The target was a minor capsid protein from Bacillota, or possibly a single domain of it. The site considered here was a surface of strands, bordered by helical residues near the amino terminus and by a loop.

Target sequence: MIREYLNQTATLKTTINYNEYGEPVASEKVIPCRFEMKRKLVRDRTGNQVVSEATMYCIEPISPDDRVVYSDKEYAVISVLEVVDLDGNIIYYEVDL

Starting sequence of the 71-residue helical minibinder: MTIYELYQEYKEKFKGSPKAQKRLKKIYEQFVAQNVGSEEEARIVEAAKSDLERLQMRFRFLVEAYEEKNQ

Structure prediction before any mutation:
């Protein structure tokens, strides 16, 4: 079962609106995940090389504009990969943070 | 552990089911073609890519998704 490998938790912060001062208002959701701390060079959405501090695996959809809190540290999403099965169904997400 | 070795572990797990063996082989072959390059690479180099753990998890989740769907 995929869920057996997702035995950690993180808080997913999704921007749902902006307040009257232009500041983001976020919805927070605790999600099951697998969180791996590993520094590596990755490419962001624009193709630039950046340093990723971690990889998160989860079944909840993640937007590139979301933020992830794990162990009291907040991470910006660098990239999201939708992993699909042989039939084209999304089975989980790999997130570079 | 190499992707080939991980495939062998699942192959042993499914040895009582010809249907599961056939589907596992298809998953492995497509995975190798799309993510590794060749069968030879899948057997030899555990760390050929900086992201070996990611590839292992991706393969595991593909197989587990099949198992969940067909249980």
């Amino acid at each position: 079962m995929i869920r057996e490998y997702l035995n950690q938790t993180a808080t997913l912060k999704t921007t749902i609106n902006y307040n009257e001062y232009g500041e983001p208002v976020a919805s927070e959701k605790v999600i099951p995940c697998r969180f791996e701390m590993k520094r590596k060079l990755v490419r962001d959405r624009t193709g630039n090389q950046v340093v990723s501090e971690a990889t998160m695996y989860c079944i909840e959809p993640i937007s590139p504009d979301d933020r992830v809190v794990y162990s009291d540290k907040e991470y910006a999403v660098i990239s999201v990969l939708e992993v699909v099965d042989l039939d084209g169904n999304i089975i989980y997400y790999e997130v570079d943070l | 552990m190499t992707i080939y070795e991980l495939y062998q572990e699942y192959k042993e797990k499914f040895k009582g089911s010809p249907k599961a063996q056939k589907r596992l082989k298809k998953i492995y072959e497509q995975f190798v073609a799309q993510n590794v390059g060749s069968e030879e690479e899948a057997r030899i180099v555990e760390a050929a890519k900086s992201d070996l753990e990611r590839l292992q998890m991706r393969f595991r989740f593909l197989v587990e998704a099949y198992e969940e769907k067909n249980q």

All structures and changes in binding came from a computational model that assessed predicted interfaces, and none was measured. Each mutant was built on and compared with the baseline, the best design up to that point. Mutations always refer to the binder, whose starting sequence could not be placed confidently on the target.

## Mutant 1

Met57Leu/Arg58Gln ranked worse than the starting design. The mutations put a branched side chain at position 57 and removed a positive charge, both in helix 4. Neither design had a reliable pose, so contacts could not explain the difference.

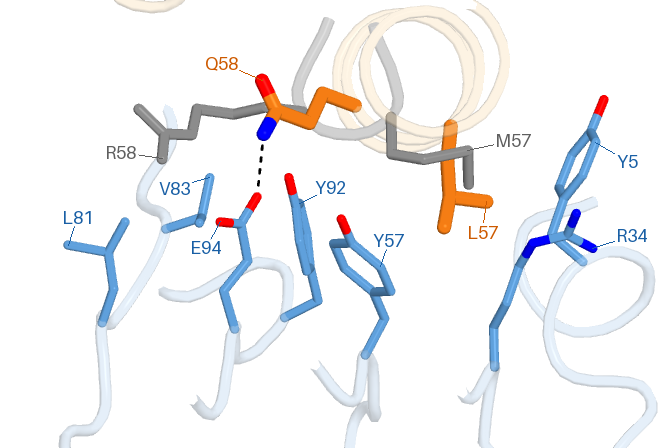
Met57Leu/Arg58Gln with target Tyr57, Val83 and Glu94, showing old side chains in gray, new ones in orange and target residues in blue. Each close-up shows one of several predicted models, with close polar atoms joined by dashes; some don't hold up in repeat predictions, and the text doesn't count them.

## Mutant 2

Gln30Tyr/Arg58Tyr/Phe61Val scored below the baseline. Aromatic rings replaced polar side chains in helices 2 and 4, while position 61 lost its ring. The placement remained too uncertain to interpret.

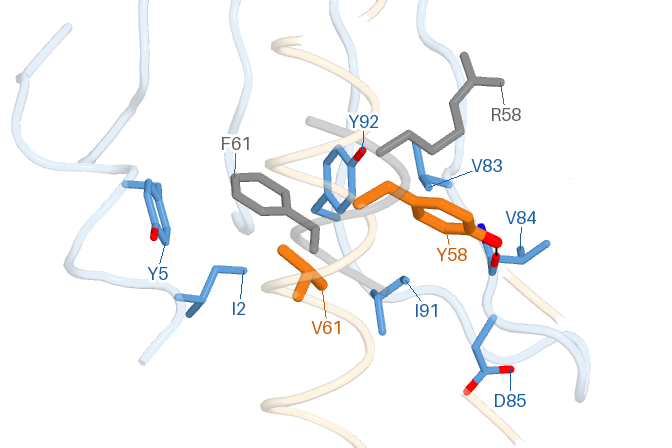
Phe61Val and Arg58Tyr with target Ile2, Val83 and Tyr92.

## Mutant 3

Glu53Arg/Ala65Leu was predicted to weaken binding. Reversing a charge and adding hydrophobic bulk in helix 4 still gave no dependable pose, and the starting design was retained.

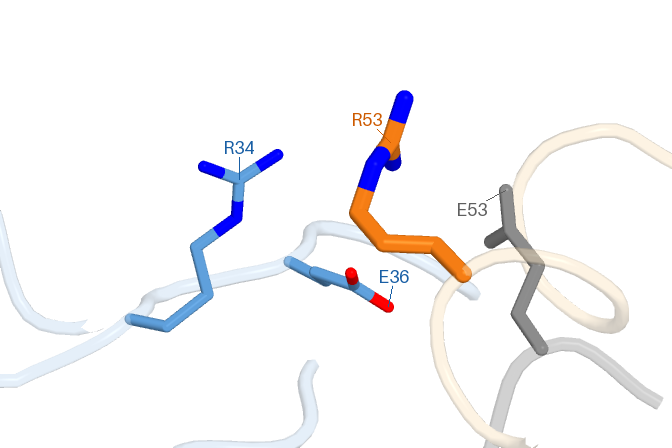
Glu53Arg with target Arg34 and Glu36.

## Mutant 4

Arg23Tyr/Gln30Arg/Tyr66Trp ranked better and became the baseline. The binder now took up a defined position, with Arg30 in helix 2 packing against target Leu86 and hydrogen bonding to the backbone of target Asp85 and Leu86. Arginine's length and hydrogen-bond donors plausibly suited this loop. Tyr23 and Trp66 made no consistent contact, although their contribution could not be excluded.

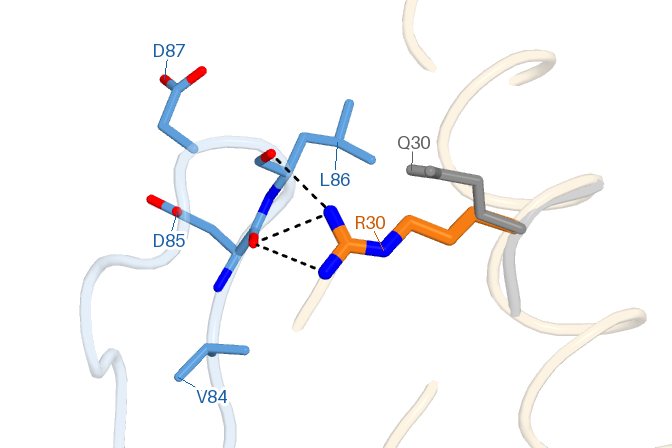
Gln30Arg with target Val84, Asp85, Leu86 and Asp87.

## Mutant 5

Phe61Asp/Glu64Asp scored far below the new baseline, and the pose became unreliable. Phe61 had rested among target Ile2, Tyr5, Leu6, Tyr57 and Tyr92, a largely nonpolar setting ill suited to a carboxylate. Glu64 had touched target Met1 and Tyr5 and hydrogen bonded to the Met1 backbone, which the shorter aspartate may have failed to reach.

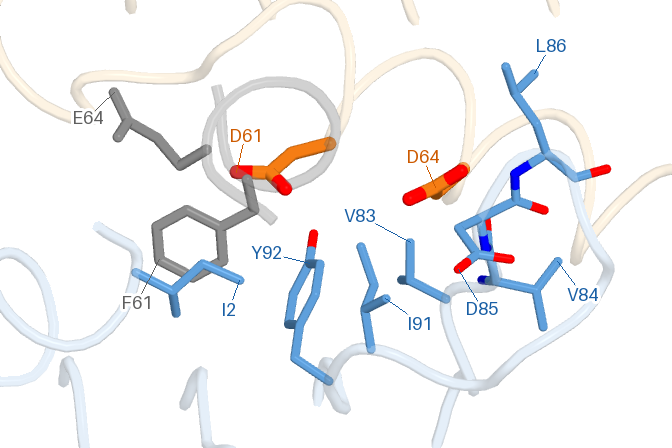
Phe61Asp/Glu64Asp laid onto the earlier design's pose, with target Ile2, Ile91 and Tyr92.

## Mutant 6

Arg58Ser/Glu68Lys was predicted to impair binding severely. Arg58 had lain against target Val83 and formed a salt bridge with target Glu94, while Glu68 had touched target Met1. Serine offered neither arginine's reach nor its charge, which may account for the loss of a defined pose, though the charge reversal at 68 could also have mattered.

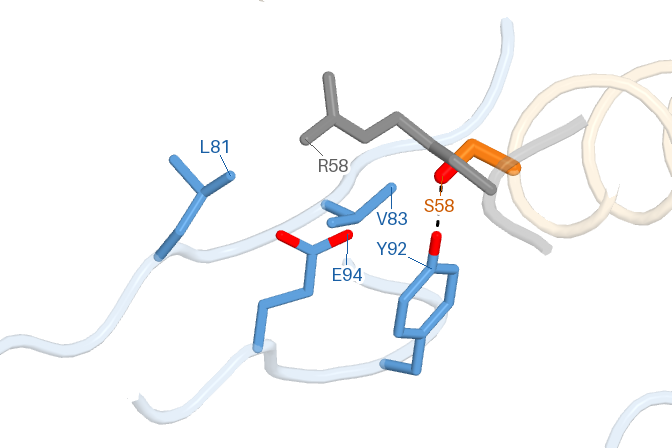
Arg58Ser with target Leu81, Val83 and Glu94.

## Mutant 7

Arg54His/Ala65Phe ranked far worse and could not be placed reliably. Despite the nearby positive charge of target Lys40, Arg54 had formed salt bridges with target Glu94 and Asp96. Histidine, shorter and mostly neutral, was probably a poor substitute. The accompanying mutation greatly enlarged a residue that had touched target Ile91.

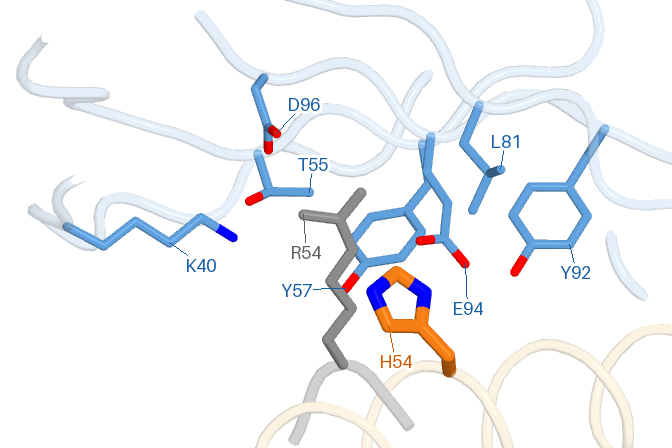
Arg54His laid onto the earlier design's pose, with target Lys40, Glu94 and Asp96.

## Mutant 8

With Phe61Tyr/Ala65Val, predicted binding weakened sharply and the pose was lost. Tyrosine added a hydroxyl to the ring beside target Ile2 and Tyr92, perhaps leaving it without a polar partner. Valine, which favors helices less than alanine does, replaced the residue against target Ile91. Either change could have been responsible.

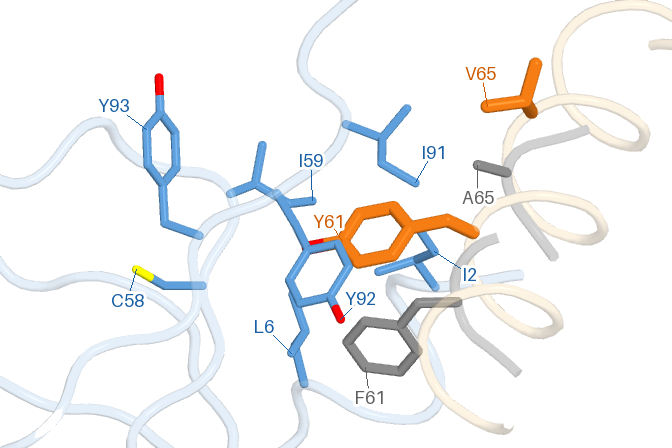
Phe61Tyr/Ala65Val laid onto the earlier design's pose, with target Ile2, Leu6, Ile91 and Tyr92.

## Mutant 9

Arg58Phe/Lys69Arg scored well below the baseline, with no trustworthy placement. Lys69 had paired with target Asp85 and Asp87, and arginine preserved that charge. Phenylalanine could not pair with target Glu94 as Arg58 had, making it the likelier cause, although neither mutation was tested alone.

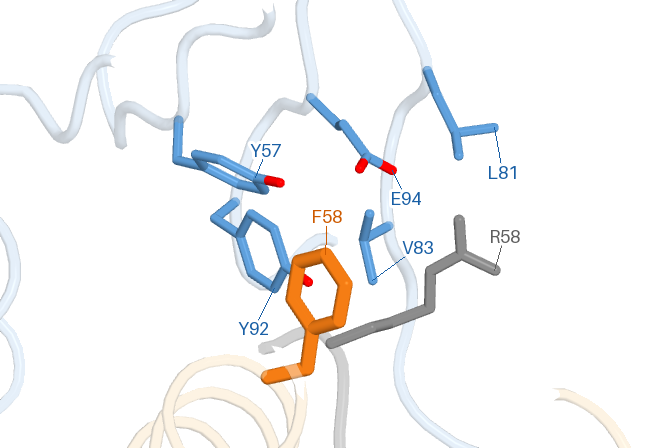
Arg58Phe with target Leu81, Val83 and Glu94.

## Mutant 10

Phe61Ala/Lys69Phe was predicted to weaken binding greatly. The mutations removed both the ring that had filled the target's hydrophobic patch and the charge that had engaged its acidic loop. Either loss might explain why the binder no longer settled into a clear position.

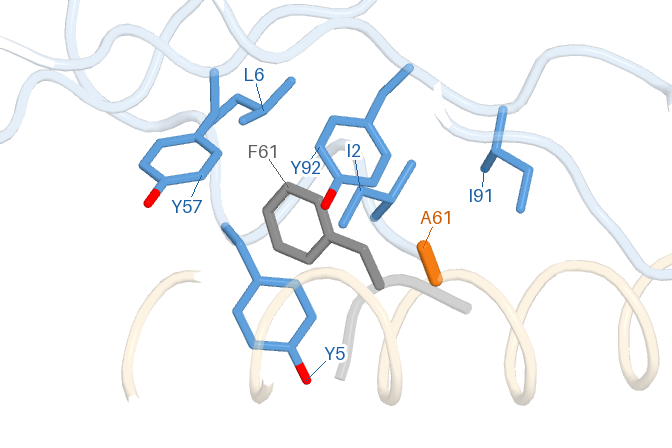
Phe61Ala with target Ile2, Tyr5, Tyr57 and Tyr92.

## Mutant 11

Lys49Glu/Ser50Asp was predicted to improve binding and was carried forward. In helix 4, Ser50 had only grazed target Lys38, whereas Asp50 packed against it and formed a salt bridge. Position 49 had no persistent contact before or after. The new charge pairing may have outweighed losses elsewhere, as Arg30 gave up its hydrogen bond to the target Leu86 backbone and Phe61 lost contact with target Leu6 and Tyr57.

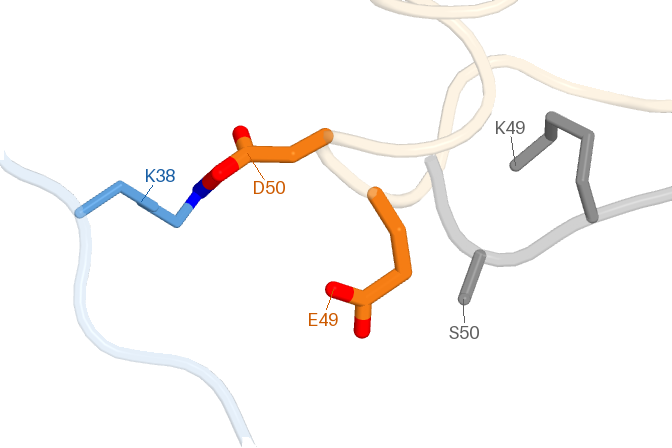
Ser50Asp and Lys49Glu with target Lys38, the old binder laid onto the new pose.

## Mutant 12

Asp50Gln/Arg54Asp/Arg58Met ranked far worse and lacked a credible pose. All three original side chains had formed salt bridges, Asp50 with target Lys38 and the arginines with the target's acidic strand. Asp54 would also have brought a negative charge toward target Glu94 and Asp96, probably adding repulsion.

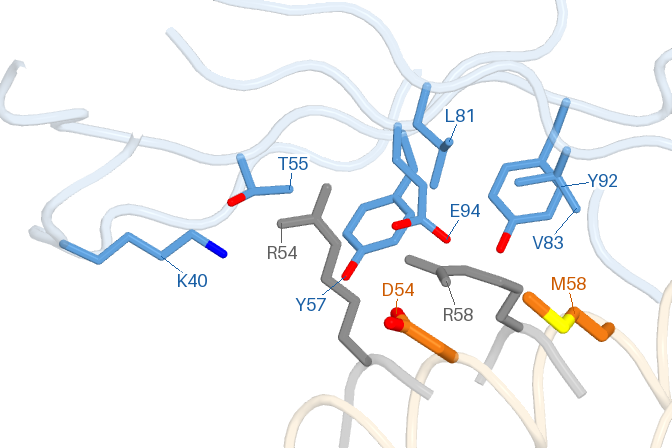
Arg54Asp and Arg58Met laid onto the earlier design's pose, with target Lys40, Val83 and Glu94.

## Mutant 13

Predicted binding was badly impaired by Ile27Tyr/Arg54Trp/Glu64Tyr. Large aromatics displaced the residues that had packed against target Leu86, paired with target Glu94 and Asp96, and hydrogen bonded to target Met1, respectively. With the pose now uncertain, crowding could not be distinguished from lost polar contacts.

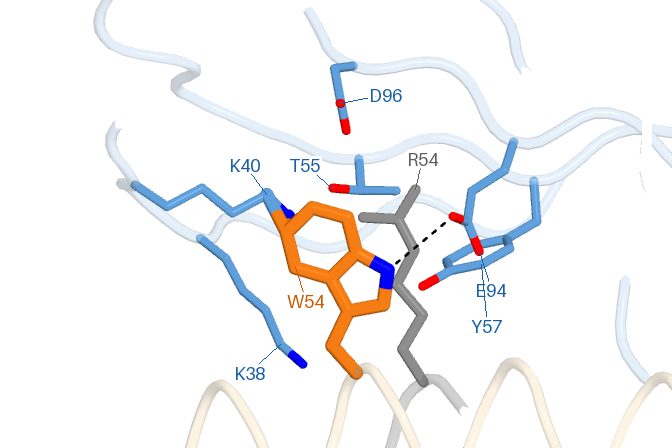
Arg54Trp with target Lys40, Glu94 and Asp96.

## Mutant 14

Ala47Leu/Ala65Asp scored above the baseline and replaced it. Position 47, in a binder loop, made no lasting contact as either residue. Asp65 kept alanine's packing against target Ile91 but brought a like charge close to target Asp85. The contacts therefore did not explain the gain.

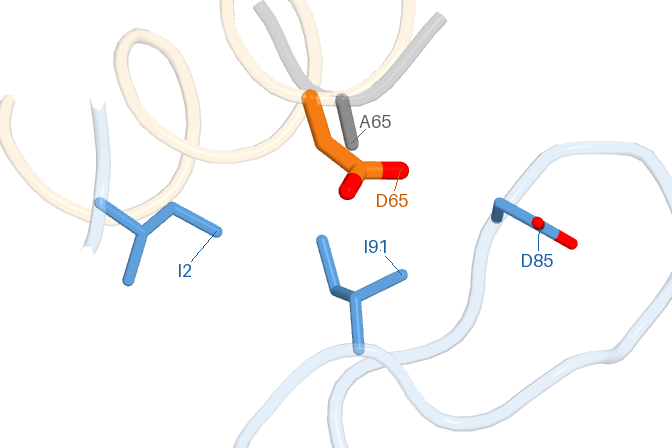
Ala65Asp with target Ile2, Asp85 and Ile91.

## Mutant 15

Arg30Gln/Ala33Lys/Leu62Tyr ranked much worse, and its placement was unreliable. Arg30 had been touching target Leu86 and hydrogen bonding to the backbone of target Val84 and Asp85, which the shorter glutamine may not have managed. Tyrosine may also have been too large for Leu62's place against target Val83 and Ile91. Ala33 had made no regular contact.

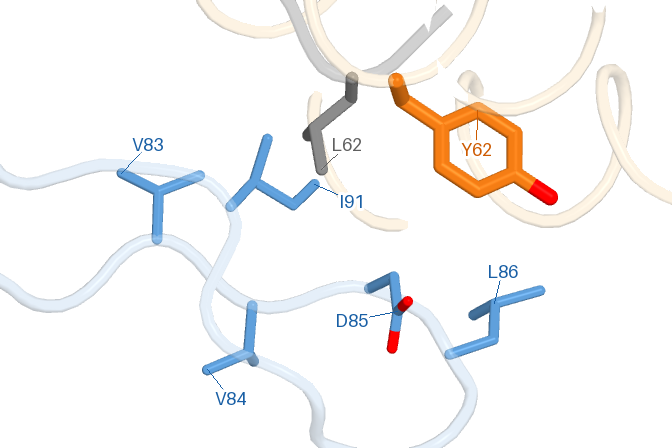
Leu62Tyr with target Val83, Asp85 and Ile91.

## Mutant 16

Lys25Arg/Asp65Phe scored below the baseline. Position 25 remained without a stable contact, while Phe65 removed the like-charge pairing and packed against target Ile2, Ile59, Ile91 and Tyr92. Binder Met57, Arg60 and Phe61 gained contacts with target Arg34, Tyr5 and Leu6, respectively, but Lys69 lost its salt bridge to target Asp85. That loss may have mattered, and the broader packing evidently did not secure an advantage.

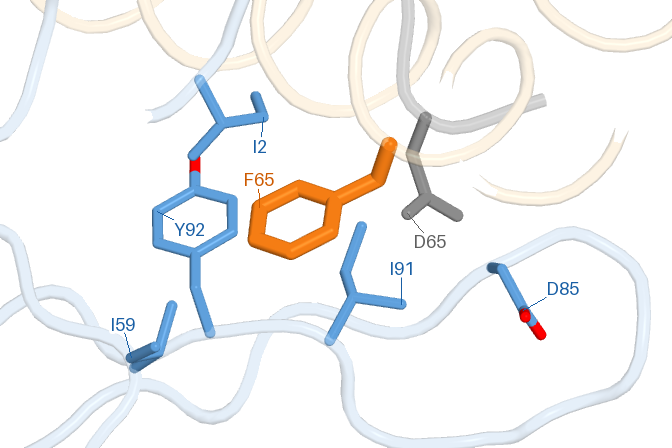
Asp65Phe with target Ile2, Ile59, Ile91 and Tyr92.

## Mutant 17

Glu29Arg/Leu62Ile was predicted to strengthen binding and became the baseline. Ile62 retained leucine's contacts with target Val83 and Ile91, and position 29 had no steady partner in either form. Binder Lys26 newly packed against target Leu86, suggesting a small adjustment of helix 2 that could not be assigned to either mutation.

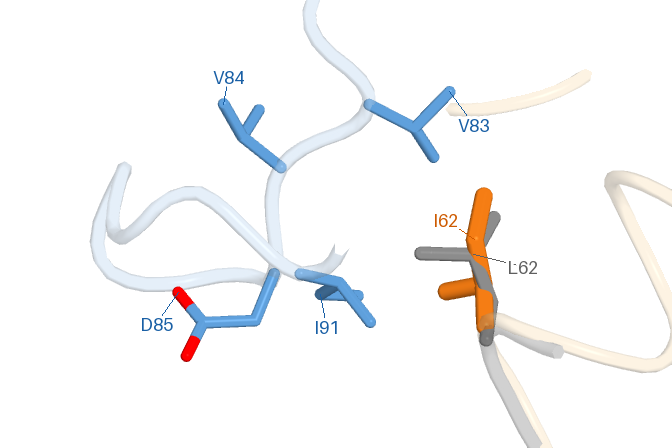
Leu62Ile with target Val83, Val84 and Ile91.

## Mutant 18

Lys26Arg/Ala48Ser/Asp65Phe ranked far worse and had no dependable pose. Lys26 had touched target Leu86, Asp65 had touched target Ile91, and the loop residue Ala48 had made no consistent contact. Phe65 had been compatible with a defined pose in mutant 16, so its size alone was an unlikely explanation.

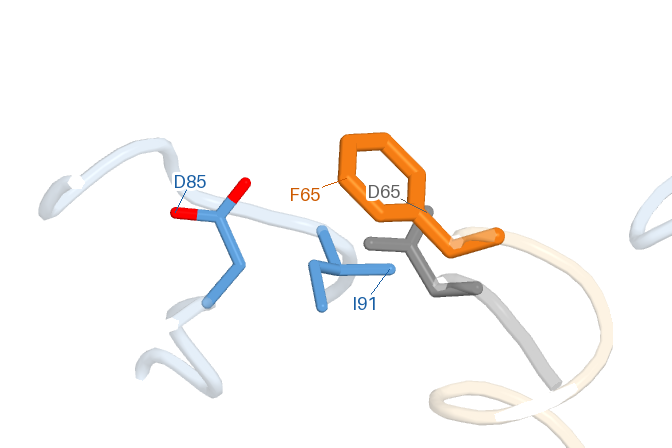
Asp65Phe with target Asp85 and Ile91.

## The final design and the target's preferences

Mutant 17 was the best design overall, ranking far better than the start and having a confidently predicted interface. It carried Arg23Tyr/Glu29Arg/Gln30Arg/Ala47Leu/Lys49Glu/Ser50Asp/Leu62Ile/Ala65Asp/Tyr66Trp.

Final sequence: MTIYELYQEYKEKFKGSPKAQKYLKKIYRRFVAQNVGSEEEARIVELAEDDLERLQMRFRFIVEDWEEKNQ

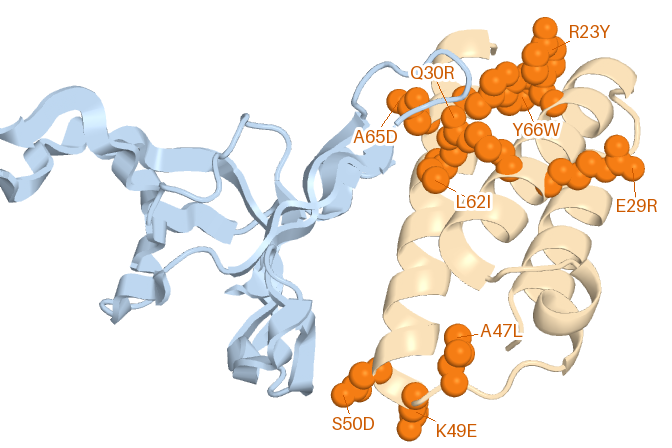
The final complex, with the target in pale blue, the binder in pale orange and side chains that differ from the start as orange spheres.

The predictions favored a hydrophobic center on helix 4, with phenylalanine at 61 against target Ile2, Tyr5 and Tyr92, a branched aliphatic residue at 62 against target Val83 and Ile91, and Met57 against target Tyr57. On helix 2, they favored arginine at 30 to bond with the backbone of target Val84 and Asp85, while Tyr23, Lys26 and Ile27 joined it around target Leu86.

Complementary charges surrounded this center. Binder Arg54 paired with target Glu94 and Asp96, Arg58 with Glu94, and Lys69 with Asp85. An acidic residue near the target's lysines also appeared useful, although the final model showed binder Asp51 paired with target Lys40 and no longer showed the Asp50 bridge. Glu64 and Glu68 met target Met1.

Because mutations were always combined, these preferences remained inferences. The predictions argued against replacing the arginines at 30, 54 and 58, altering the ring at 61, or introducing large aromatics at 27, 62, 64 and 65.